# Substitutions in a nanobody directed at a PepSY domain-containing protein

Target, a PepSY domain-containing protein from Bacillota (possibly a single domain of it): MKNNNLYISPMQARTIALDEANVKNAEFNYQKISTTGDEKIYRLDFNTDYMDYCCYVDAKNGEVLGFDCCPSAA

Starting nanobody: QVQLQESGGGLVAAGGSLRLSCAASGNISDNFVMGWYRQAPGKERELVASIYLDGYEEYADSVKGRFTISRDNAKNTVYLAMASLKPEDTAVYYCAAKEGMRFRFFKLIPGLWEYWGQGTQVTVSS

The target site lay mainly on β-strands, with hydrophobic residues such as I41, Y56 and L65 alongside the acidic E39, D58 and D68. A helix contributed E20 and a loop E63. All structures and binding effects described here were computed, and none was measured.

Each candidate was compared with the working design, the best sequence up to that point, and substitutions were carried forward only where stated. Numbering is sequential along each chain and follows no antibody scheme. Substituted residues belong to the nanobody, in CDR3 unless noted, and their contact partners belong to the target.

## F105→P

The starting nanobody had no reliable pose, so F105 had no assignable partners. Proline gave a predicted loss. The complex remained undefined, leaving no contacts to explain the result.

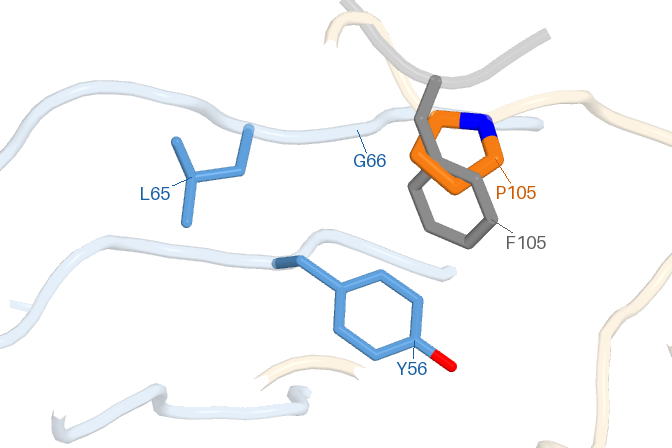
F105→P near target Y56, L65 and G66, with the old side chain gray, the new one orange and target residues blue. These views use one predicted model apiece and draw its polar contacts as dashes; some don't hold up in repeat predictions, and the text doesn't count them.

## M101→V/F106→V/K107→M

Two large hydrophobic residues became valines and a lysine became methionine, all without known contacts. The calculation disfavored the combination. No dependable pose emerged, and the three effects could not be separated.

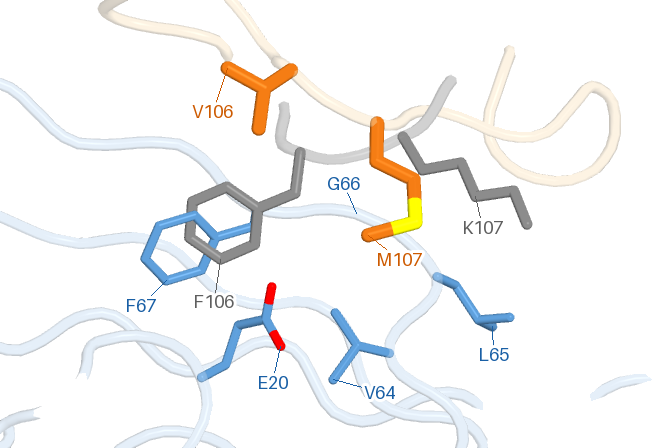
F106→V/K107→M near target E20 and V64–F67, with the old binder laid onto the new pose.

## R102→Y

Tyrosine replaced R102, whose partners were likewise unknown. The predicted effect was negative. The nanobody still could not be placed, although losing a positive charge may have been costly against an acidic target.

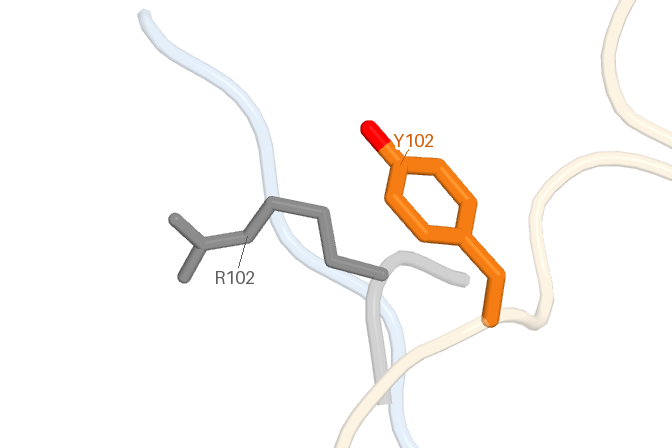
R102→Y, with the old binder laid onto the new pose and no target residue close enough to draw.

## G111→N

G111, also without defined contacts, received a polar amide side chain. This was predicted to impair binding. The binding mode stayed uncertain and offered no explanation.

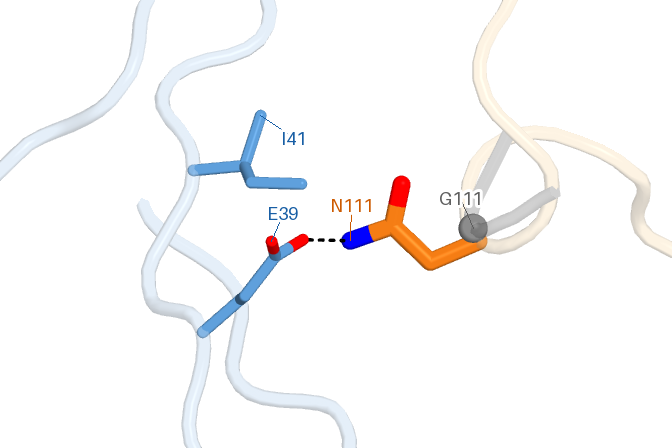
G111→N near target E39 and I41, with the old binder laid onto the new pose.

## G111→A

The same glycine received a methyl group instead. This candidate gave a predicted gain and became the working design. A defined pose appeared, in which A111 lay against E39 and I41 and hydrogen-bonded to E39 through its backbone. Alanine may have restrained the loop while adding a small nonpolar surface.

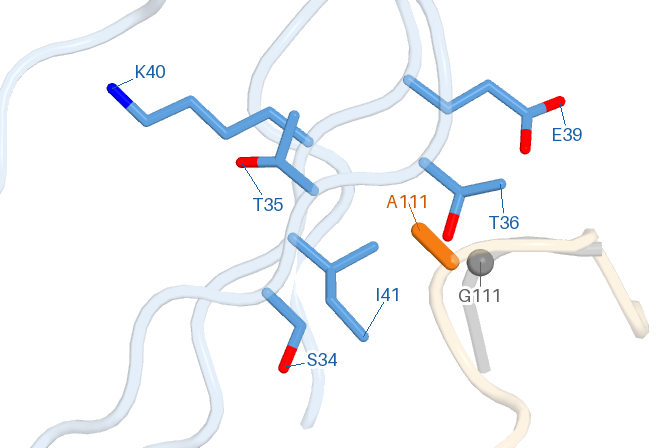
G111→A near target T35, T36, E39 and I41.

## L112→R

Arginine replaced L112, which rested against I41, Y56 and L65. A large predicted loss followed, and the pose became unreliable. This hydrophobic patch probably could not accommodate a charge.

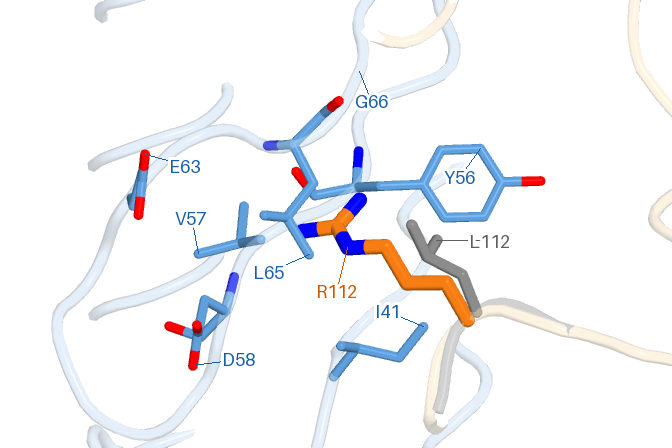
L112→R laid onto the earlier pose, near target I41, Y56 and L65.

## K98→G/M101→R/I109→H

K98 had touched and hydrogen-bonded to Y56, close to the like charge of target R43. M101 had covered Y56 and G66–D68, while I109 had met E39, I41 and L65. Replacing all three was predicted to be severely damaging. No clear pose survived, possibly because two hydrophobic contacts turned polar, but no single substitution could be blamed.

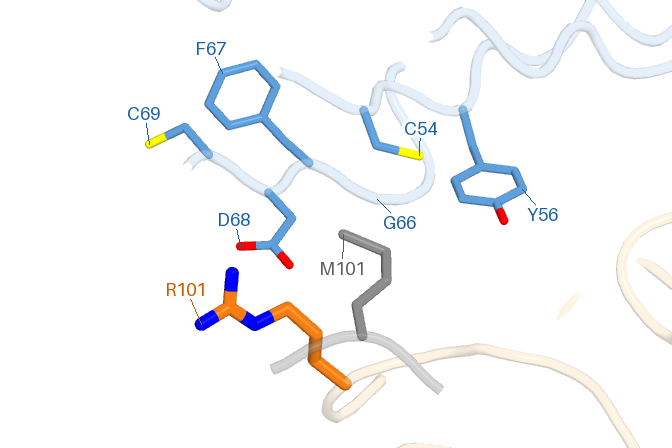
M101→R laid onto the earlier pose, near target Y56 and G66–D68.

## F103→G

This substitution removed an aromatic ring that lay against D68. It was predicted to improve binding and was retained. G103 made no persistent contact at this stage, but binder R102 now leaned on D68. Glycine may have let the loop settle around a carboxylate that was a poor partner for the ring.

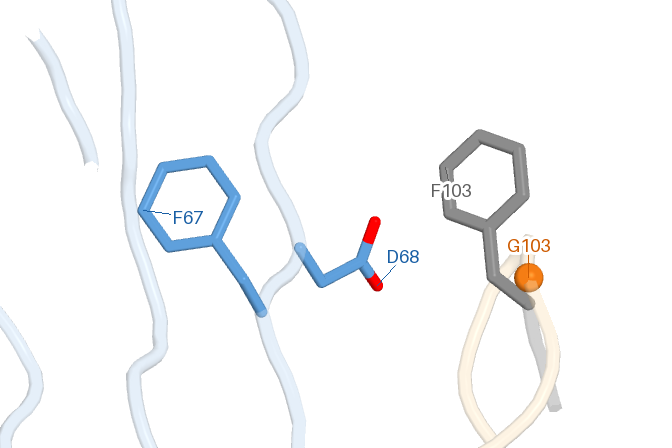
F103→G near target F67 and D68.

## F105→H

Histidine replaced F105, which in the working design touched Y56. The calculation strongly disfavored it, and the nanobody lost its defined placement. Together with the proline result, this suggested a need for a large nonpolar side chain here.

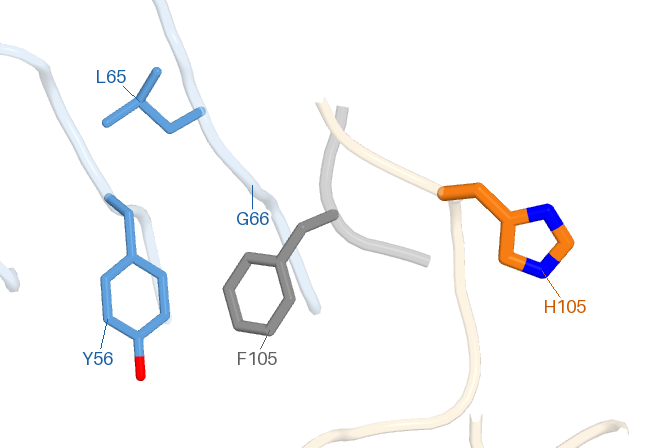
F105→H laid onto the earlier pose, near target Y56, L65 and G66.

## R102→G

R102, which contacted D68 and C70 and made a backbone hydrogen bond to D68, was reduced to glycine. The predicted effect was strongly negative, with no trustworthy pose. Since tyrosine was also disfavored, arginine's charge and reach may have mattered more than bulk alone.

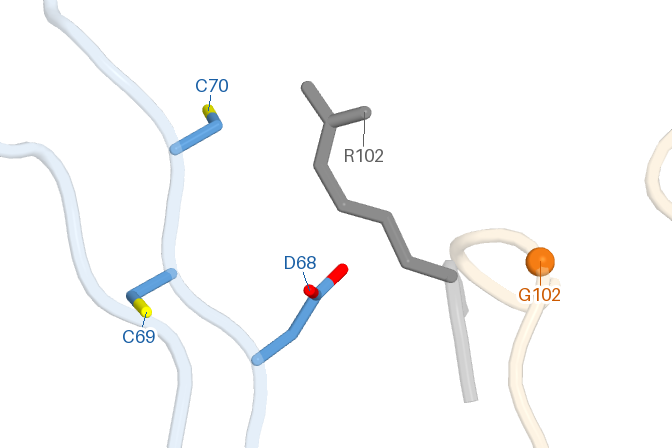
R102→G laid onto the earlier pose, near target D68, C69 and C70.

## A111→S

Serine added a hydroxyl to A111, which sat against E39 and I41. The result was a large predicted loss and an unresolved interface. As with asparagine, a polar group seemed ill-suited to this position.

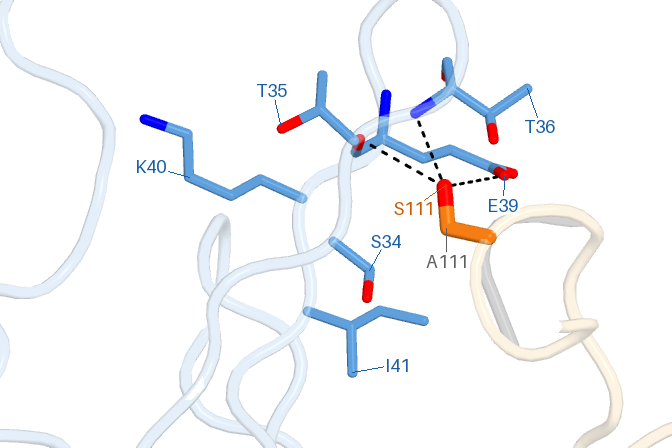
A111→S near target T35, T36, E39 and I41.

## P110→M

Methionine replaced P110, which touched E39. This was predicted to be highly advantageous and entered the working design. M110 reached T36 and formed a backbone hydrogen bond to E39. Elsewhere, binder A111 gained contact with T35 and binder E114 formed a salt bridge with K32, while binder L112 left L65. Proline lacks a backbone NH, so supplying that donor plausibly contributed to the gain.

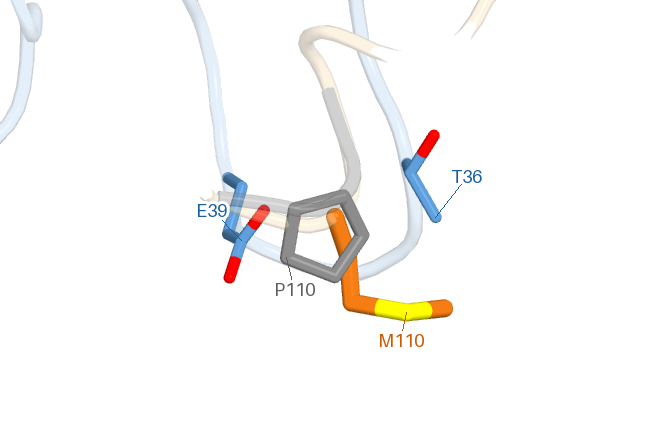
P110→M near target T36 and E39.

## F106→R/I109→L/L112→M

F106 had lain along V64–F67, its backbone hydrogen-bonded to that of L65. I109 had touched E39, I41 and L65, and L112 had touched I41 and Y56. The calculation favored the three substitutions together, and all were kept.

R106 preserved the backbone bond and added a salt bridge to E20. L109 contacted I41 and L65, and M112 spanned I41, Y56 and L65. Binder K107 also paired with the L65 backbone, while binder A111 left I41 and took over the T36 contact from M110. Better charge matching and strand pairing may have helped, although no substitution was isolated.

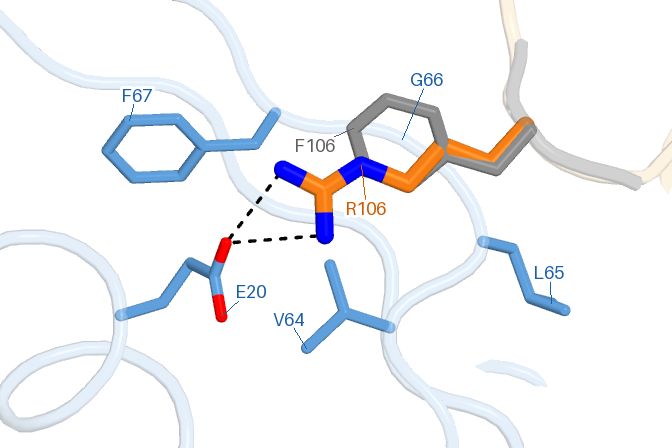
F106→R near target E20 and V64–F67.

## L109→F

Phenylalanine replaced L109 against I41 and L65. It was predicted to impair binding substantially. The ring kept both partners and reached Y56, and binder F105 and M110 gained contacts with G66 and T36, respectively. However, binder K98 lost its hydrogen bond to Y56, M101 its packing on Y56, and R106 its packing on L65. The larger ring probably displaced its neighbors.

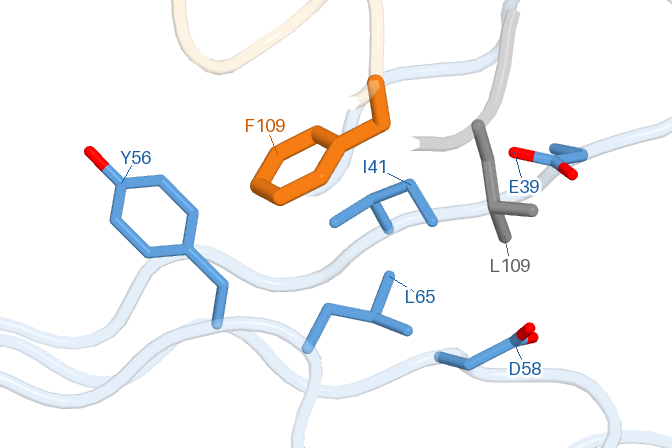
L109→F near target I41, Y56 and L65.

## L109→R

The same leucine, on I41 and L65, was changed to arginine. The predicted loss was large, even though R109 kept those contacts, touched E39 and formed salt bridges with D58 and E63. Binder M110 lost its backbone hydrogen bond to E39. That loss and the cost of partly burying a charge may have outweighed the new ion pairs.

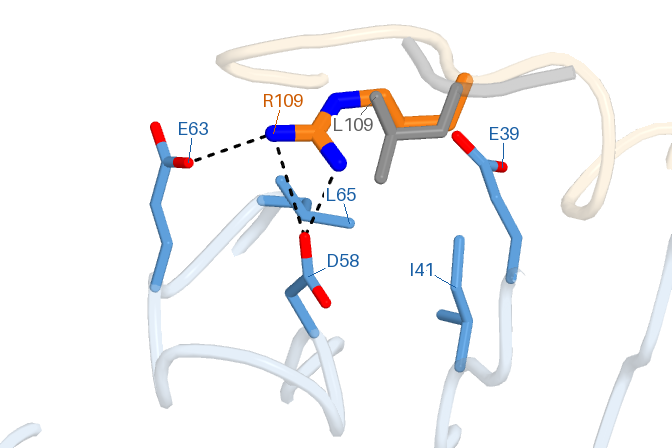
L109→R near target E39, I41, D58, E63 and L65.

## F105→R/K107→T/L109→I

F105 had contacted Y56, K107 had engaged L65 and formed a salt bridge with E63, and L109 had covered I41 and L65. This candidate was strongly disfavored by the calculation and had no credible pose. Isoleucine had served at 109 in earlier working designs, so losing the ring or the salt bridge seemed the likelier cause.

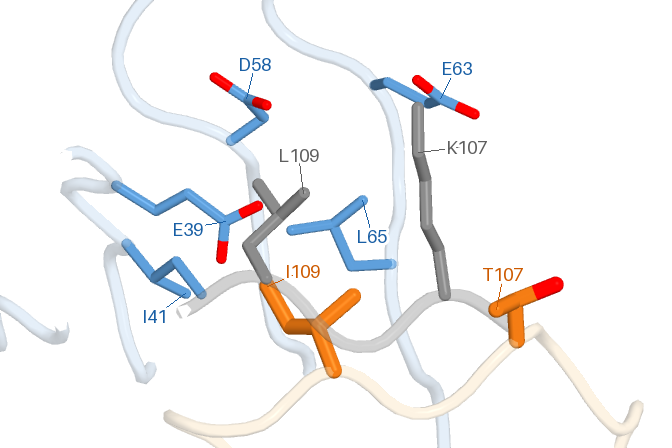
K107→T/L109→I near target I41, E63 and L65.

## R106→L/K107→W/A111→T

R106 and K107 had paired with the L65 backbone and formed salt bridges with E20 and E63, respectively. A111 had nestled against T35, T36 and E39. The combined predicted effect was strongly negative, and the pose became indeterminate. Removal of both charges, crowding at 111, or both could have been responsible.

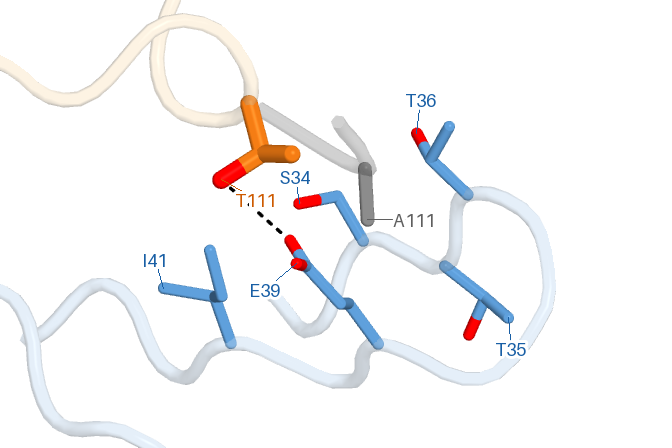
A111→T near target T35, T36, E39 and I41.

## Y52→T/M101→Y/E114→D

Y52, in CDR2, had no lasting target contact. M101 lay on Y56, G66 and D68, and E114 by now only grazed K32. The substitutions were predicted to be very damaging. T52 remained unengaged, Y101 added contacts with C54 and F67 and a hydrogen bond to the F67 backbone, and D114 formed a salt bridge with K32. Binder G100 gained a backbone hydrogen bond to R43, but R102 and G103 lost theirs to D68. A shift in the loop may have cost more than the new contacts supplied, though the responsible substitution was not identified.

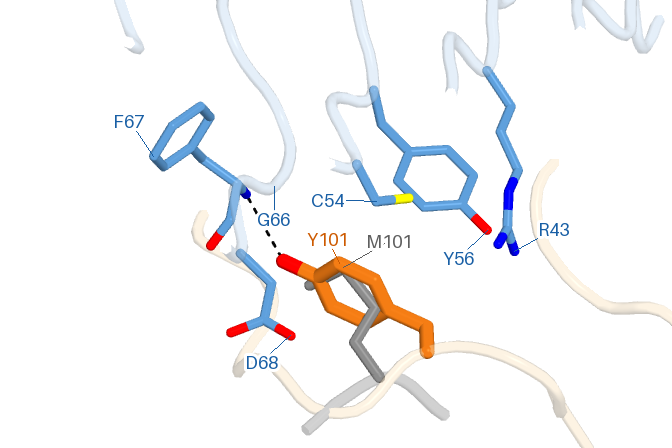
M101→Y near target C54, Y56 and G66–D68.

## The resulting design and what the predictions favor

The best design carried F103→G/F106→R/I109→L/P110→M/A111 in place of glycine, together with L112→M. It showed a large predicted gain over the start and a confidently modelled interface formed by CDR3.

Final sequence: QVQLQESGGGLVAAGGSLRLSCAASGNISDNFVMGWYRQAPGKERELVASIYLDGYEEYADSVKGRFTISRDNAKNTVYLAMASLKPEDTAVYYCAAKEGMRGRFRKLLMAMWEYWGQGTQVTVSS

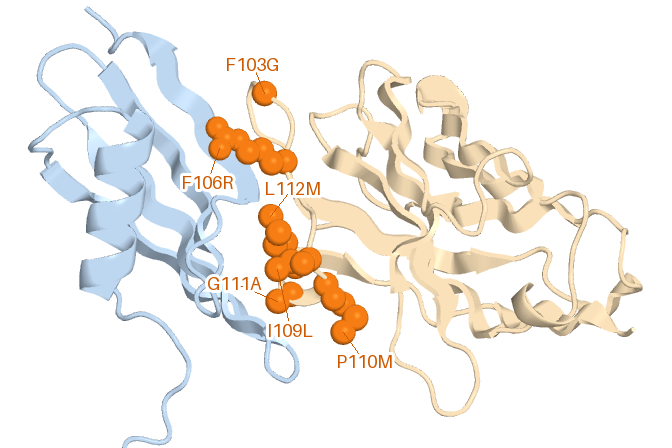
The final complex, with the target pale blue, the binder pale orange and side chains that differ from the start as orange spheres.

The predictions favor nonpolar cover for target I41, Y56 and L65, supplied here by binder M101, F105, L109 and M112, with K98 hydrogen-bonding to Y56. Around this patch they favor basic binder residues: R102 beside D68, R106 at E20 and K107 at E63. The side-chain preferences at 98, 101, 106 and 107 rest only on combined substitutions.

They also favor a loop able to make backbone hydrogen bonds, from 102 and 103 to D68, from 106 and 107 to L65, and from 110 and 111 to E39. Glycine suited 103, methionine was preferred to proline at 110, and alanine was the best residue tried at 111.

The calculations argue against polar or charged side chains on the hydrophobic patch, an aromatic ring at 109, and larger or polar residues at 111. Added salt bridges and packing did not rescue candidates that lost existing hydrogen bonds.